# Binding an acidic surface of RpfC

An acidic protein surface poses a problem of solvation: its carboxylates are well served by water, and a partner that covers them must offer something in exchange. The site considered here, on the sensory/regulatory protein RpfC from Prochlorococcus, mixed many such groups with a few basic side chains and small nonpolar patches.

Target sequence: MNQTNSHNHIEKSGKTHPLTVAIVDDDPRVRELLKEEIQDEGHHVLSFESAETFLDNSSLESIDLVLLDLMMPGMNGLECLQQLHRQACHDKLPRIVVVSALSDPSKQRQVLEAGAESYVIKPDLFERLPTLLNGSTP

Starting binder, a helical miniprotein of 75 residues: PPLPGESPEGQARRESEEADAQERINKSIFNPVVELKLELARQIRANHGGEEARRLKLALFREAKALFDRLVAQQ

Computed backbone of the complex, before any changes:
């Protein structure tokens, strides 16, 4: 039986390094809480106050997951998601999770059709973080 | 549902504007609750170790969600 102690060979699989998570949200309190909670889980955080700042300053190749707020002044999250797909020629895009304060079926459909991995209601997000951070590993 | 004489495009625009207005209201409730969560999560981290801190923060986040839901329902 090989169900006794799990040992070194099995534990070598799984993630090889912490994830880098980008937070795109116009509220500084939301950014700070998310940053602290994600860092408590052992991951790196990049924080952006707007979709424009994110699009201008991010190296998408270095980011594993984006938490993208839907309602922001200027460019909103759906517009940002659409722009990401136009800018990312054949390069691999990070996982993108859109977050919203409102459960709205039409918005959910739009963001999923635009390539988001999921649509998460912000009050649910903090309980969902461990699953989102451990969902897929290259 | 569509209004009398409303095109499909007009209906979609109106419904999107209504969703945006409601999301703005929900954000105005969510954001102050986040400030409370941030303060309490920091206190939990300062006063408790690893797994206990995680359990307490989970309880905090569940209570904060319940508060958010009640505040949204009252508006």
């Amino acid at each position: 039986m090989n169900q006794t102690n799990s040992h070194n060979h099995i534990e070598k699989s799984g993630k090889t390094h912490p994830l880098t998570v980008a937070i795109v949200d116009d509220d500084p309190r939301v950014r700070e809480l998310l940053k602290e909670e994600i860092q408590d889980e052992g991951h790196h955080v990049l924080s952006f106050e707007s979709a424009e700042t994110f699009l201008d300053n991010s190296s998408l190749e270095s980011i594993d997951l984006v938490l993208l707020d839907l309602m922001m002044p200027g460019m909103n999250g759906l517009e940002c998601l659409q722009q990401l797909h136009r800018q990312a020629c054949h390069d691999k895009l990070p996982r993108i999770v859109v977050v919203s304060a409102l459960s709205d079926p039409s918005k959910q459909r739009q963001v999923l059709e635009a390539g988001a991995e999921s649509y998460v209601i912000k009050p649910d997000l903090f309980e969902r973080l461990p699953t989102l951070l451990n969902g897929s590993t290259p | 549902p569509p209004l009398p004489g409303e095109s499909p495009e007009g209906q979609a625009r109106r419904e999107s504007e209504e969703a945006d207005a409601q999301e703005r209201i929900n954000k105005s409730i969510f954001n102050p609750v986040v400030e409370l969560k941030l303060e309490l999560a920091r206190q939990i981290r300062a006063n408790h170790g690893g797994e206990e801190a995680r359990r307490l923060k989970l309880a905090l986040f569940r209570e904060a969600k319940a508060l958010f839901d009640r505040l949204v329902a009252q508006q």

All structures and binding effects described here were predicted by computation, and none was measured. Each candidate was made from the best design so far, the incumbent, and compared with it.

Candidate 1. The lysine 65 to tyrosine variant was predicted to bind far less tightly than the starting design. In the binder's second helix, Lys65 had rested against target Pro123 and Asp124 and formed a salt bridge with the latter. Tyrosine could not supply that charge, a plausible cause, although the variant could not be placed reliably on the target.

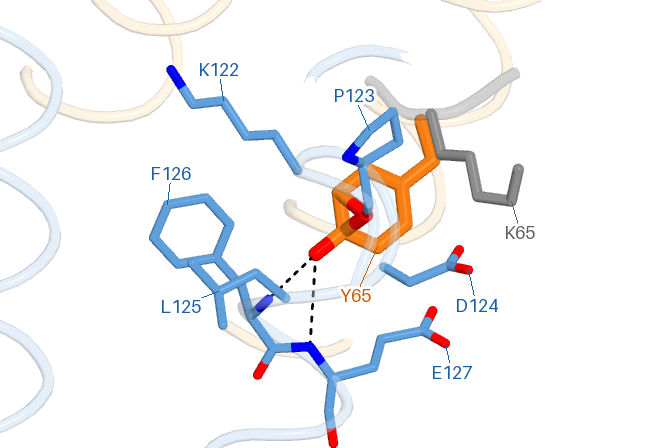
Lysine 65 to tyrosine near target Pro123 and Asp124, with the old side chain gray, the new one orange and target residues blue. Throughout, dashed lines are the polar contacts of just the one model drawn; the text goes by what most predictions agree on, which may be fewer bonds.

Candidate 2. Alanine 19 to arginine with phenylalanine 68 to tyrosine made for a worse predicted binder. Arg19, in the binder's first helix, turned a glancing contact with target Asp104 into a salt bridge. Binder Tyr68 stayed against target Pro123 and added a hydrogen bond to the backbone of target Ala101. Binder Lys27 lost its packing against target Met71, but the contacts did not clearly explain the decline.

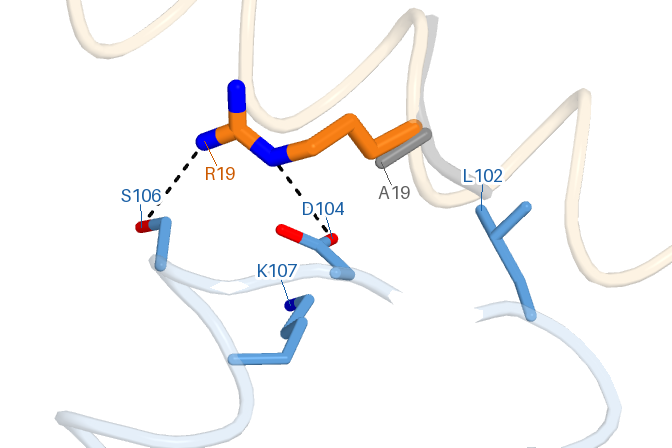
Alanine 19 to arginine near target Leu102, Asp104 and Lys107.

Candidate 3. The glutamate 23 to aspartate form gripped the target far less tightly in the model and had no dependable bound arrangement. From the first helix, binder Glu23 had lain against target Met71 and Leu102 and hydrogen-bonded to target Ser100. Since aspartate preserved the charge, its shorter reach was a likely cause.

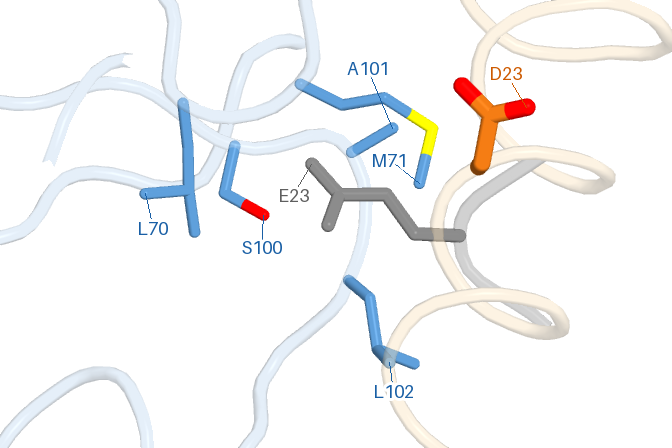
Glutamate 23 to aspartate, laid onto the incumbent's pose, near target Met71, Ser100 and Leu102.

Candidate 4. Leucine 38 to proline pushed predicted binding downward. Proline touched target Glu32 and Leu33 as leucine had, but binder Val34, one turn away, lost contact with target Arg29 and Val30. Lacking an amide hydrogen, proline probably distorted the first helix.

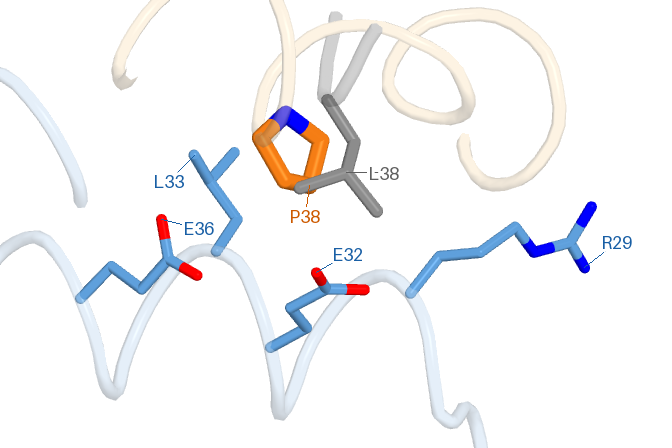
Leucine 38 to proline near target Arg29, Glu32 and Leu33.

Candidate 5. The form combining serine 16 to arginine with arginine 24 to tyrosine was computed to perform far worse than the incumbent. In the binder's first helix, Ser16 had hydrogen-bonded to target Lys107, and Arg24 had leaned on target Met71. An arginine beside that lysine may have been repelled, but no trustworthy complex emerged, and neither edit was tested alone.

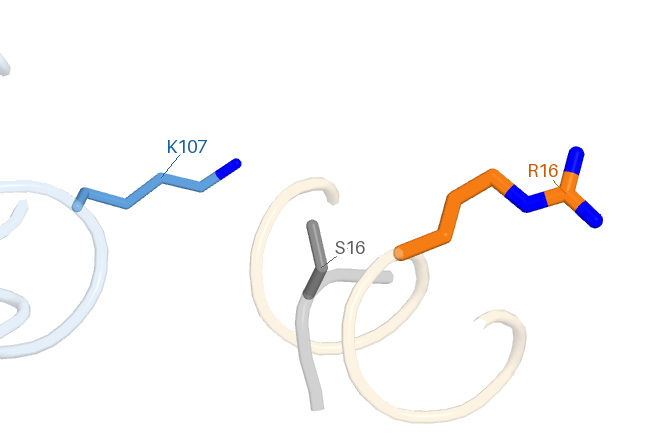
Serine 16 to arginine, laid onto the incumbent's pose, near target Lys107.

Candidate 6. The variant with glutamate 23 to arginine and arginine 62 to lysine was expected to bind much less tightly, and its placement was uncertain. The first edit put a longer, oppositely charged side chain where glutamate had met target Met71, Ser100 and Leu102. The second retained the charge that had paired with target Glu127. Position 23 was the likelier culprit, given its sensitivity to aspartate.

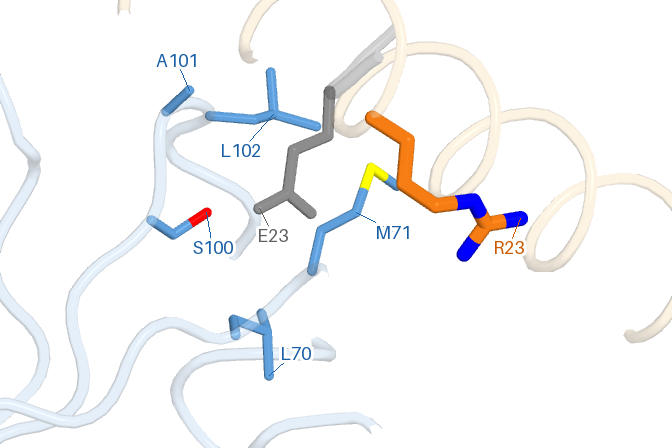
Glutamate 23 to arginine, laid onto the incumbent's pose, near target Met71, Ser100 and Leu102.

Candidate 7. Alanine 41 to tyrosine made for a better predicted binder. This first-helix alanine had only grazed target Leu33 and Glu37. Tyrosine lay against target Leu33, Glu36 and Glu37 and hydrogen-bonded to both the side chain and backbone of Glu37. Filling the gap with a polar-tipped ring apparently outweighed nearby losses, including the salt bridge from binder Arg45 to target Glu37. This candidate became the incumbent.

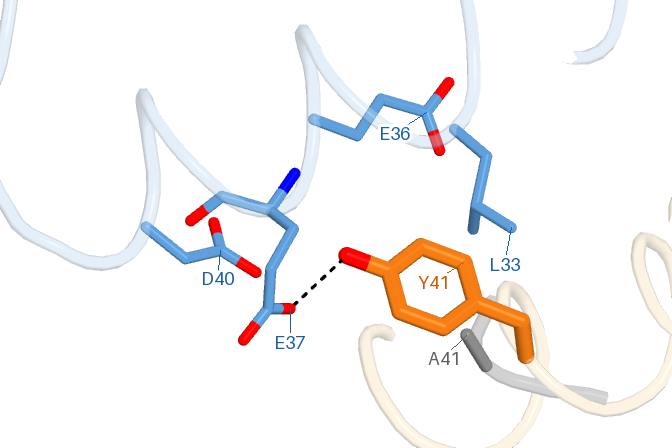
Alanine 41 to tyrosine near target Leu33, Glu36 and Glu37.

Candidate 8. The leucine 38 to arginine form had a far weaker modelled grip. Arginine kept the leucine's contacts with target Arg29 and Leu33 and also reached target Glu32, but binder Glu35 lost its salt bridge to Arg29. A positive charge probably sat poorly beside the target's own arginine and leucine.

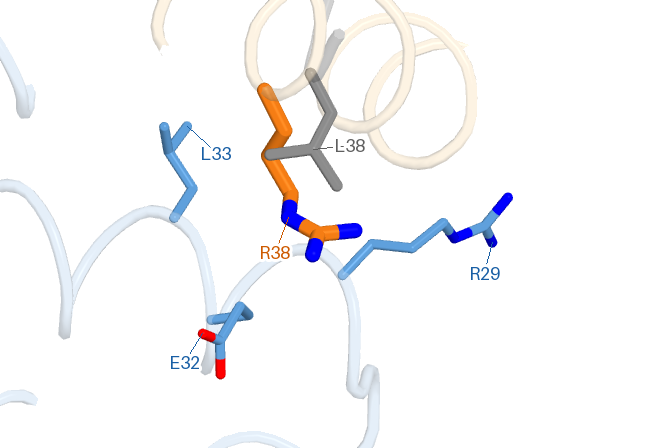
Leucine 38 to arginine near target Arg29, Glu32 and Leu33.

Candidate 9. Arginine 24 to valine with lysine 57 to phenylalanine drove predicted binding sharply downward, leaving no well-defined complex. In the incumbent, binder Arg24 had only brushed target Met71, whereas Lys57 in the second helix had paired with target Glu37 and Asp40. Removing that cation seemed the greater injury, though the edits were not separated.

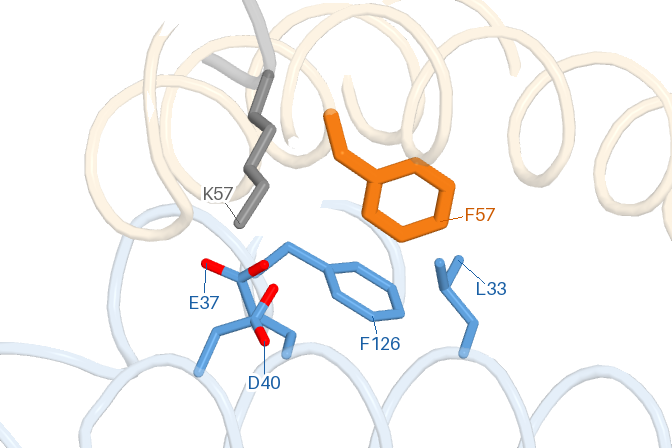
Lysine 57 to phenylalanine, laid onto the incumbent's pose, near target Glu37, Asp40 and Phe126.

Candidate 10. The tyrosine 41 to phenylalanine form was predicted to perform far worse than the incumbent. The ring still met target Leu33 and Glu37 and exchanged target Glu36 for Phe126, but the hydrogen bonds to Glu37 vanished. Because only the hydroxyl had been removed, tyrosine's advantage appeared to depend on that group.

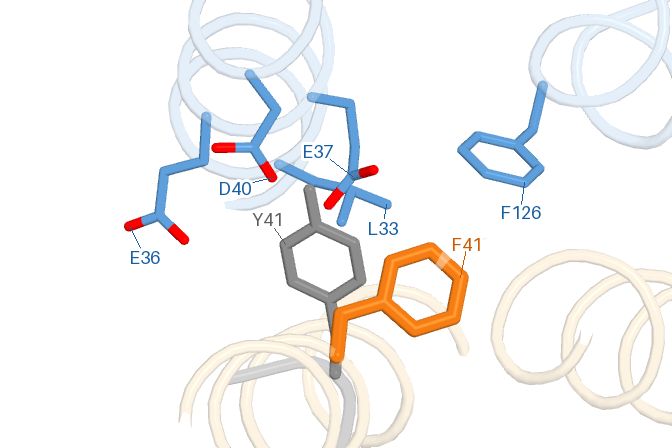
Tyrosine 41 to phenylalanine near target Leu33, Glu37 and Phe126.

Candidate 11. The variant with arginine 42 to glutamate and arginine 45 to tyrosine was expected to bind far less tightly, and it could not be positioned with confidence. Both first-helix arginines had formed salt bridges, Arg42 with target Glu32 and Glu36, and Arg45 with target Glu36 and Asp40. Together the edits presumably replaced attraction to this acidic ridge with repulsion.

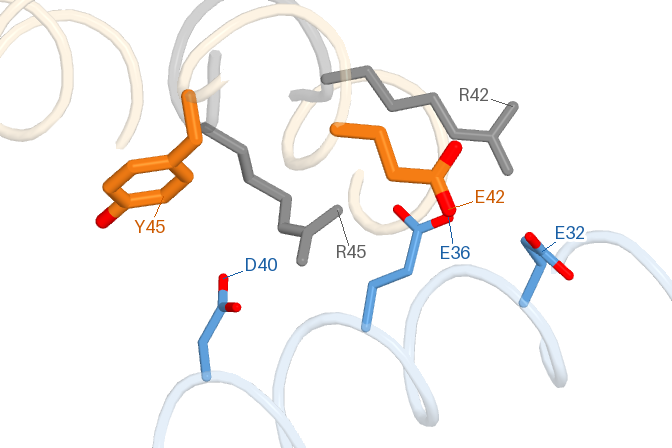
Arginine 42 to glutamate and arginine 45 to tyrosine, laid onto the incumbent's pose, near target Glu32, Glu36 and Asp40.

Candidate 12. Proline 32 to aspartate with alanine 53 to arginine made for a better binder in the computation. Neither original residue had touched the target consistently. Binder Asp32 now paired with target Arg29, and binder Arg53, in the second helix, with target Asp40. Binder Lys57 also gained a salt bridge to target Glu41. Removing proline may have steadied the first helix as well, but the credit could not be divided. Both edits joined Tyr41 in the new incumbent.

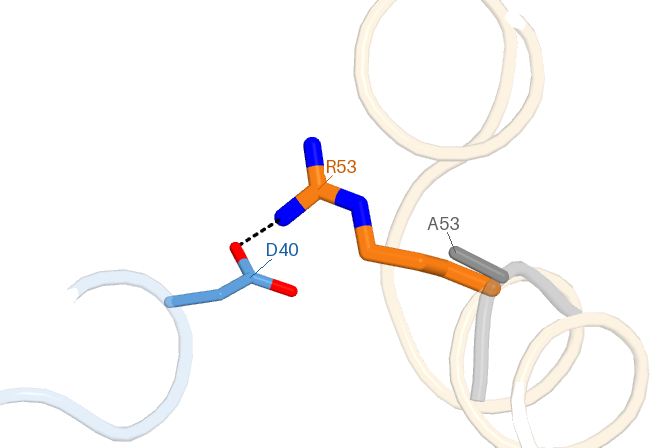
Alanine 53 to arginine near target Asp40.

Candidate 13. The form with phenylalanine 30 to aspartate and phenylalanine 61 to leucine was modelled to grip far less tightly. Binder Phe30 had nestled against target Val30, Lys122 and Pro123, whereas aspartate only skimmed the last two. At binder position 61, leucine kept the contact with target Phe126 but lost that with target Glu37. Reduced nonpolar burial across both helices was a reasonable explanation.

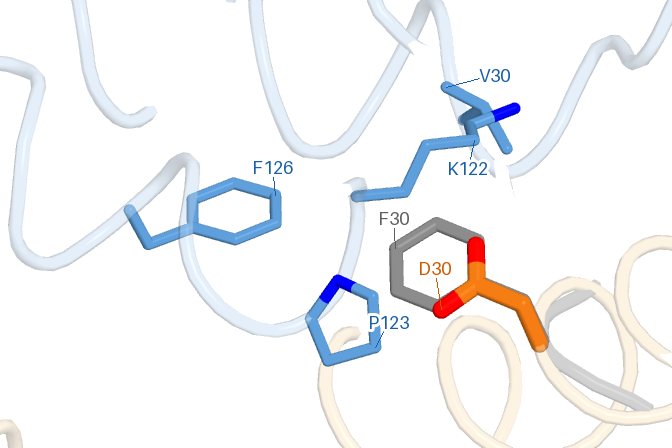
Phenylalanine 30 to aspartate near target Val30, Lys122 and Pro123.

Candidate 14. Phenylalanine 61 to leucine alone pushed predicted binding downward. Leucine again missed target Glu37, and binder Tyr41 lost its hydrogen bond to that residue's backbone, suggesting that the larger ring had supported its neighbors. The decline was milder than with the paired edits, implying that aspartate at position 30 had done harm of its own.

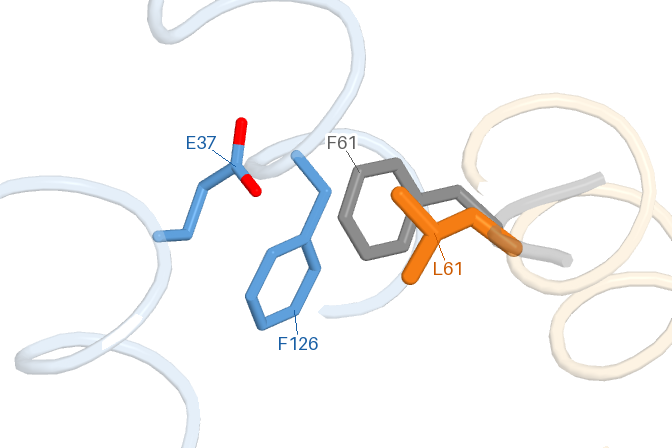
Phenylalanine 61 to leucine near target Glu37 and Phe126.

Candidate 15. The arginine 62 to proline form performed worse than the incumbent in the prediction. The packing and salt bridge with target Glu127 disappeared, and more distant contacts, including those of binder Arg42 with target Glu36, were also lost. Proline may have deformed the second helix and shifted the wider interface.

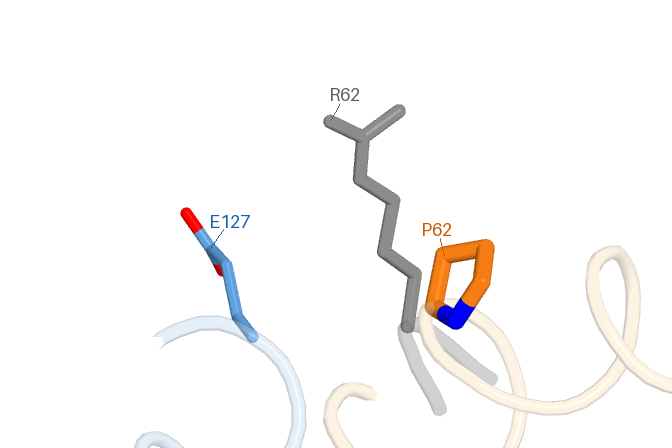
Arginine 62 to proline near target Glu127.

Candidate 16. The arginine 62 to glutamate variant was predicted to bind about as well as the incumbent, which was retained. Glutamate made no lasting target contact, but binder Lys65 took up a salt bridge with target Glu127. The arginine thus seemed replaceable, which pointed to the backbone as the source of proline's cost.

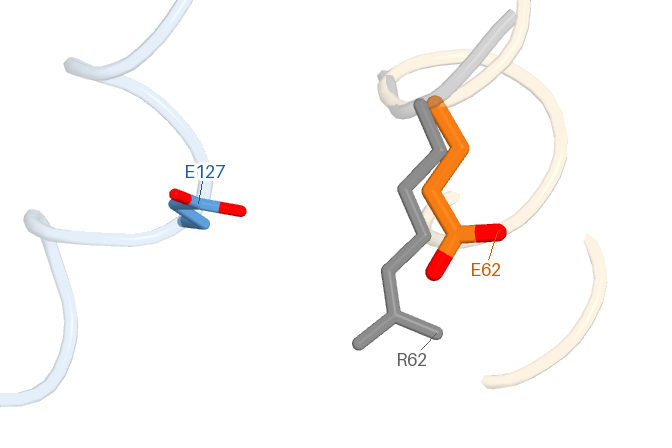
Arginine 62 to glutamate near target Glu127.

The best design overall was candidate 12, carrying proline 32 to aspartate, alanine 41 to tyrosine and alanine 53 to arginine. It was predicted to bind far better than the starting design, with a confidently modelled interface.

Final sequence: PPLPGESPEGQARRESEEADAQERINKSIFNDVVELKLELYRQIRANHGGEERRRLKLALFREAKALFDRLVAQQ

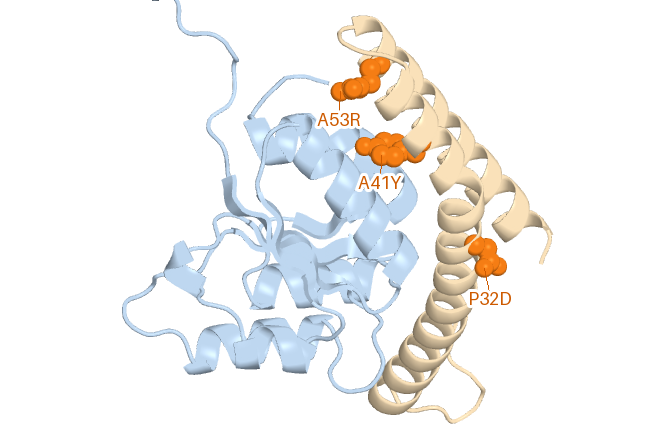
The final complex, with the target pale blue, the binder pale orange and the side chains that differed from the start as orange spheres.

The predictions favored a binder with close packing and matched charges. The packing came from binder Phe30 against target Val30 and Pro123, binder Leu38 against target Leu33, and binder Phe61 against target Glu37 and Phe126. Binder position 41 called for tyrosine, with its hydrogen bonds to target Glu37, and position 23 for glutamate long enough to reach target Ser100. On the less direct evidence of paired edits, the predictions also favored cations at binder positions 42, 45, 53 and 57, facing the target's acidic helix, and aspartate at position 32, facing target Arg29. Lysine at binder position 65, opposite target Asp124, was much preferred to tyrosine, whereas position 62 tolerated charge reversal. The changes to avoid were prolines within the helices, charges at the nonpolar positions, smaller side chains at close contacts, and aromatic rings in place of salt-bridging cations.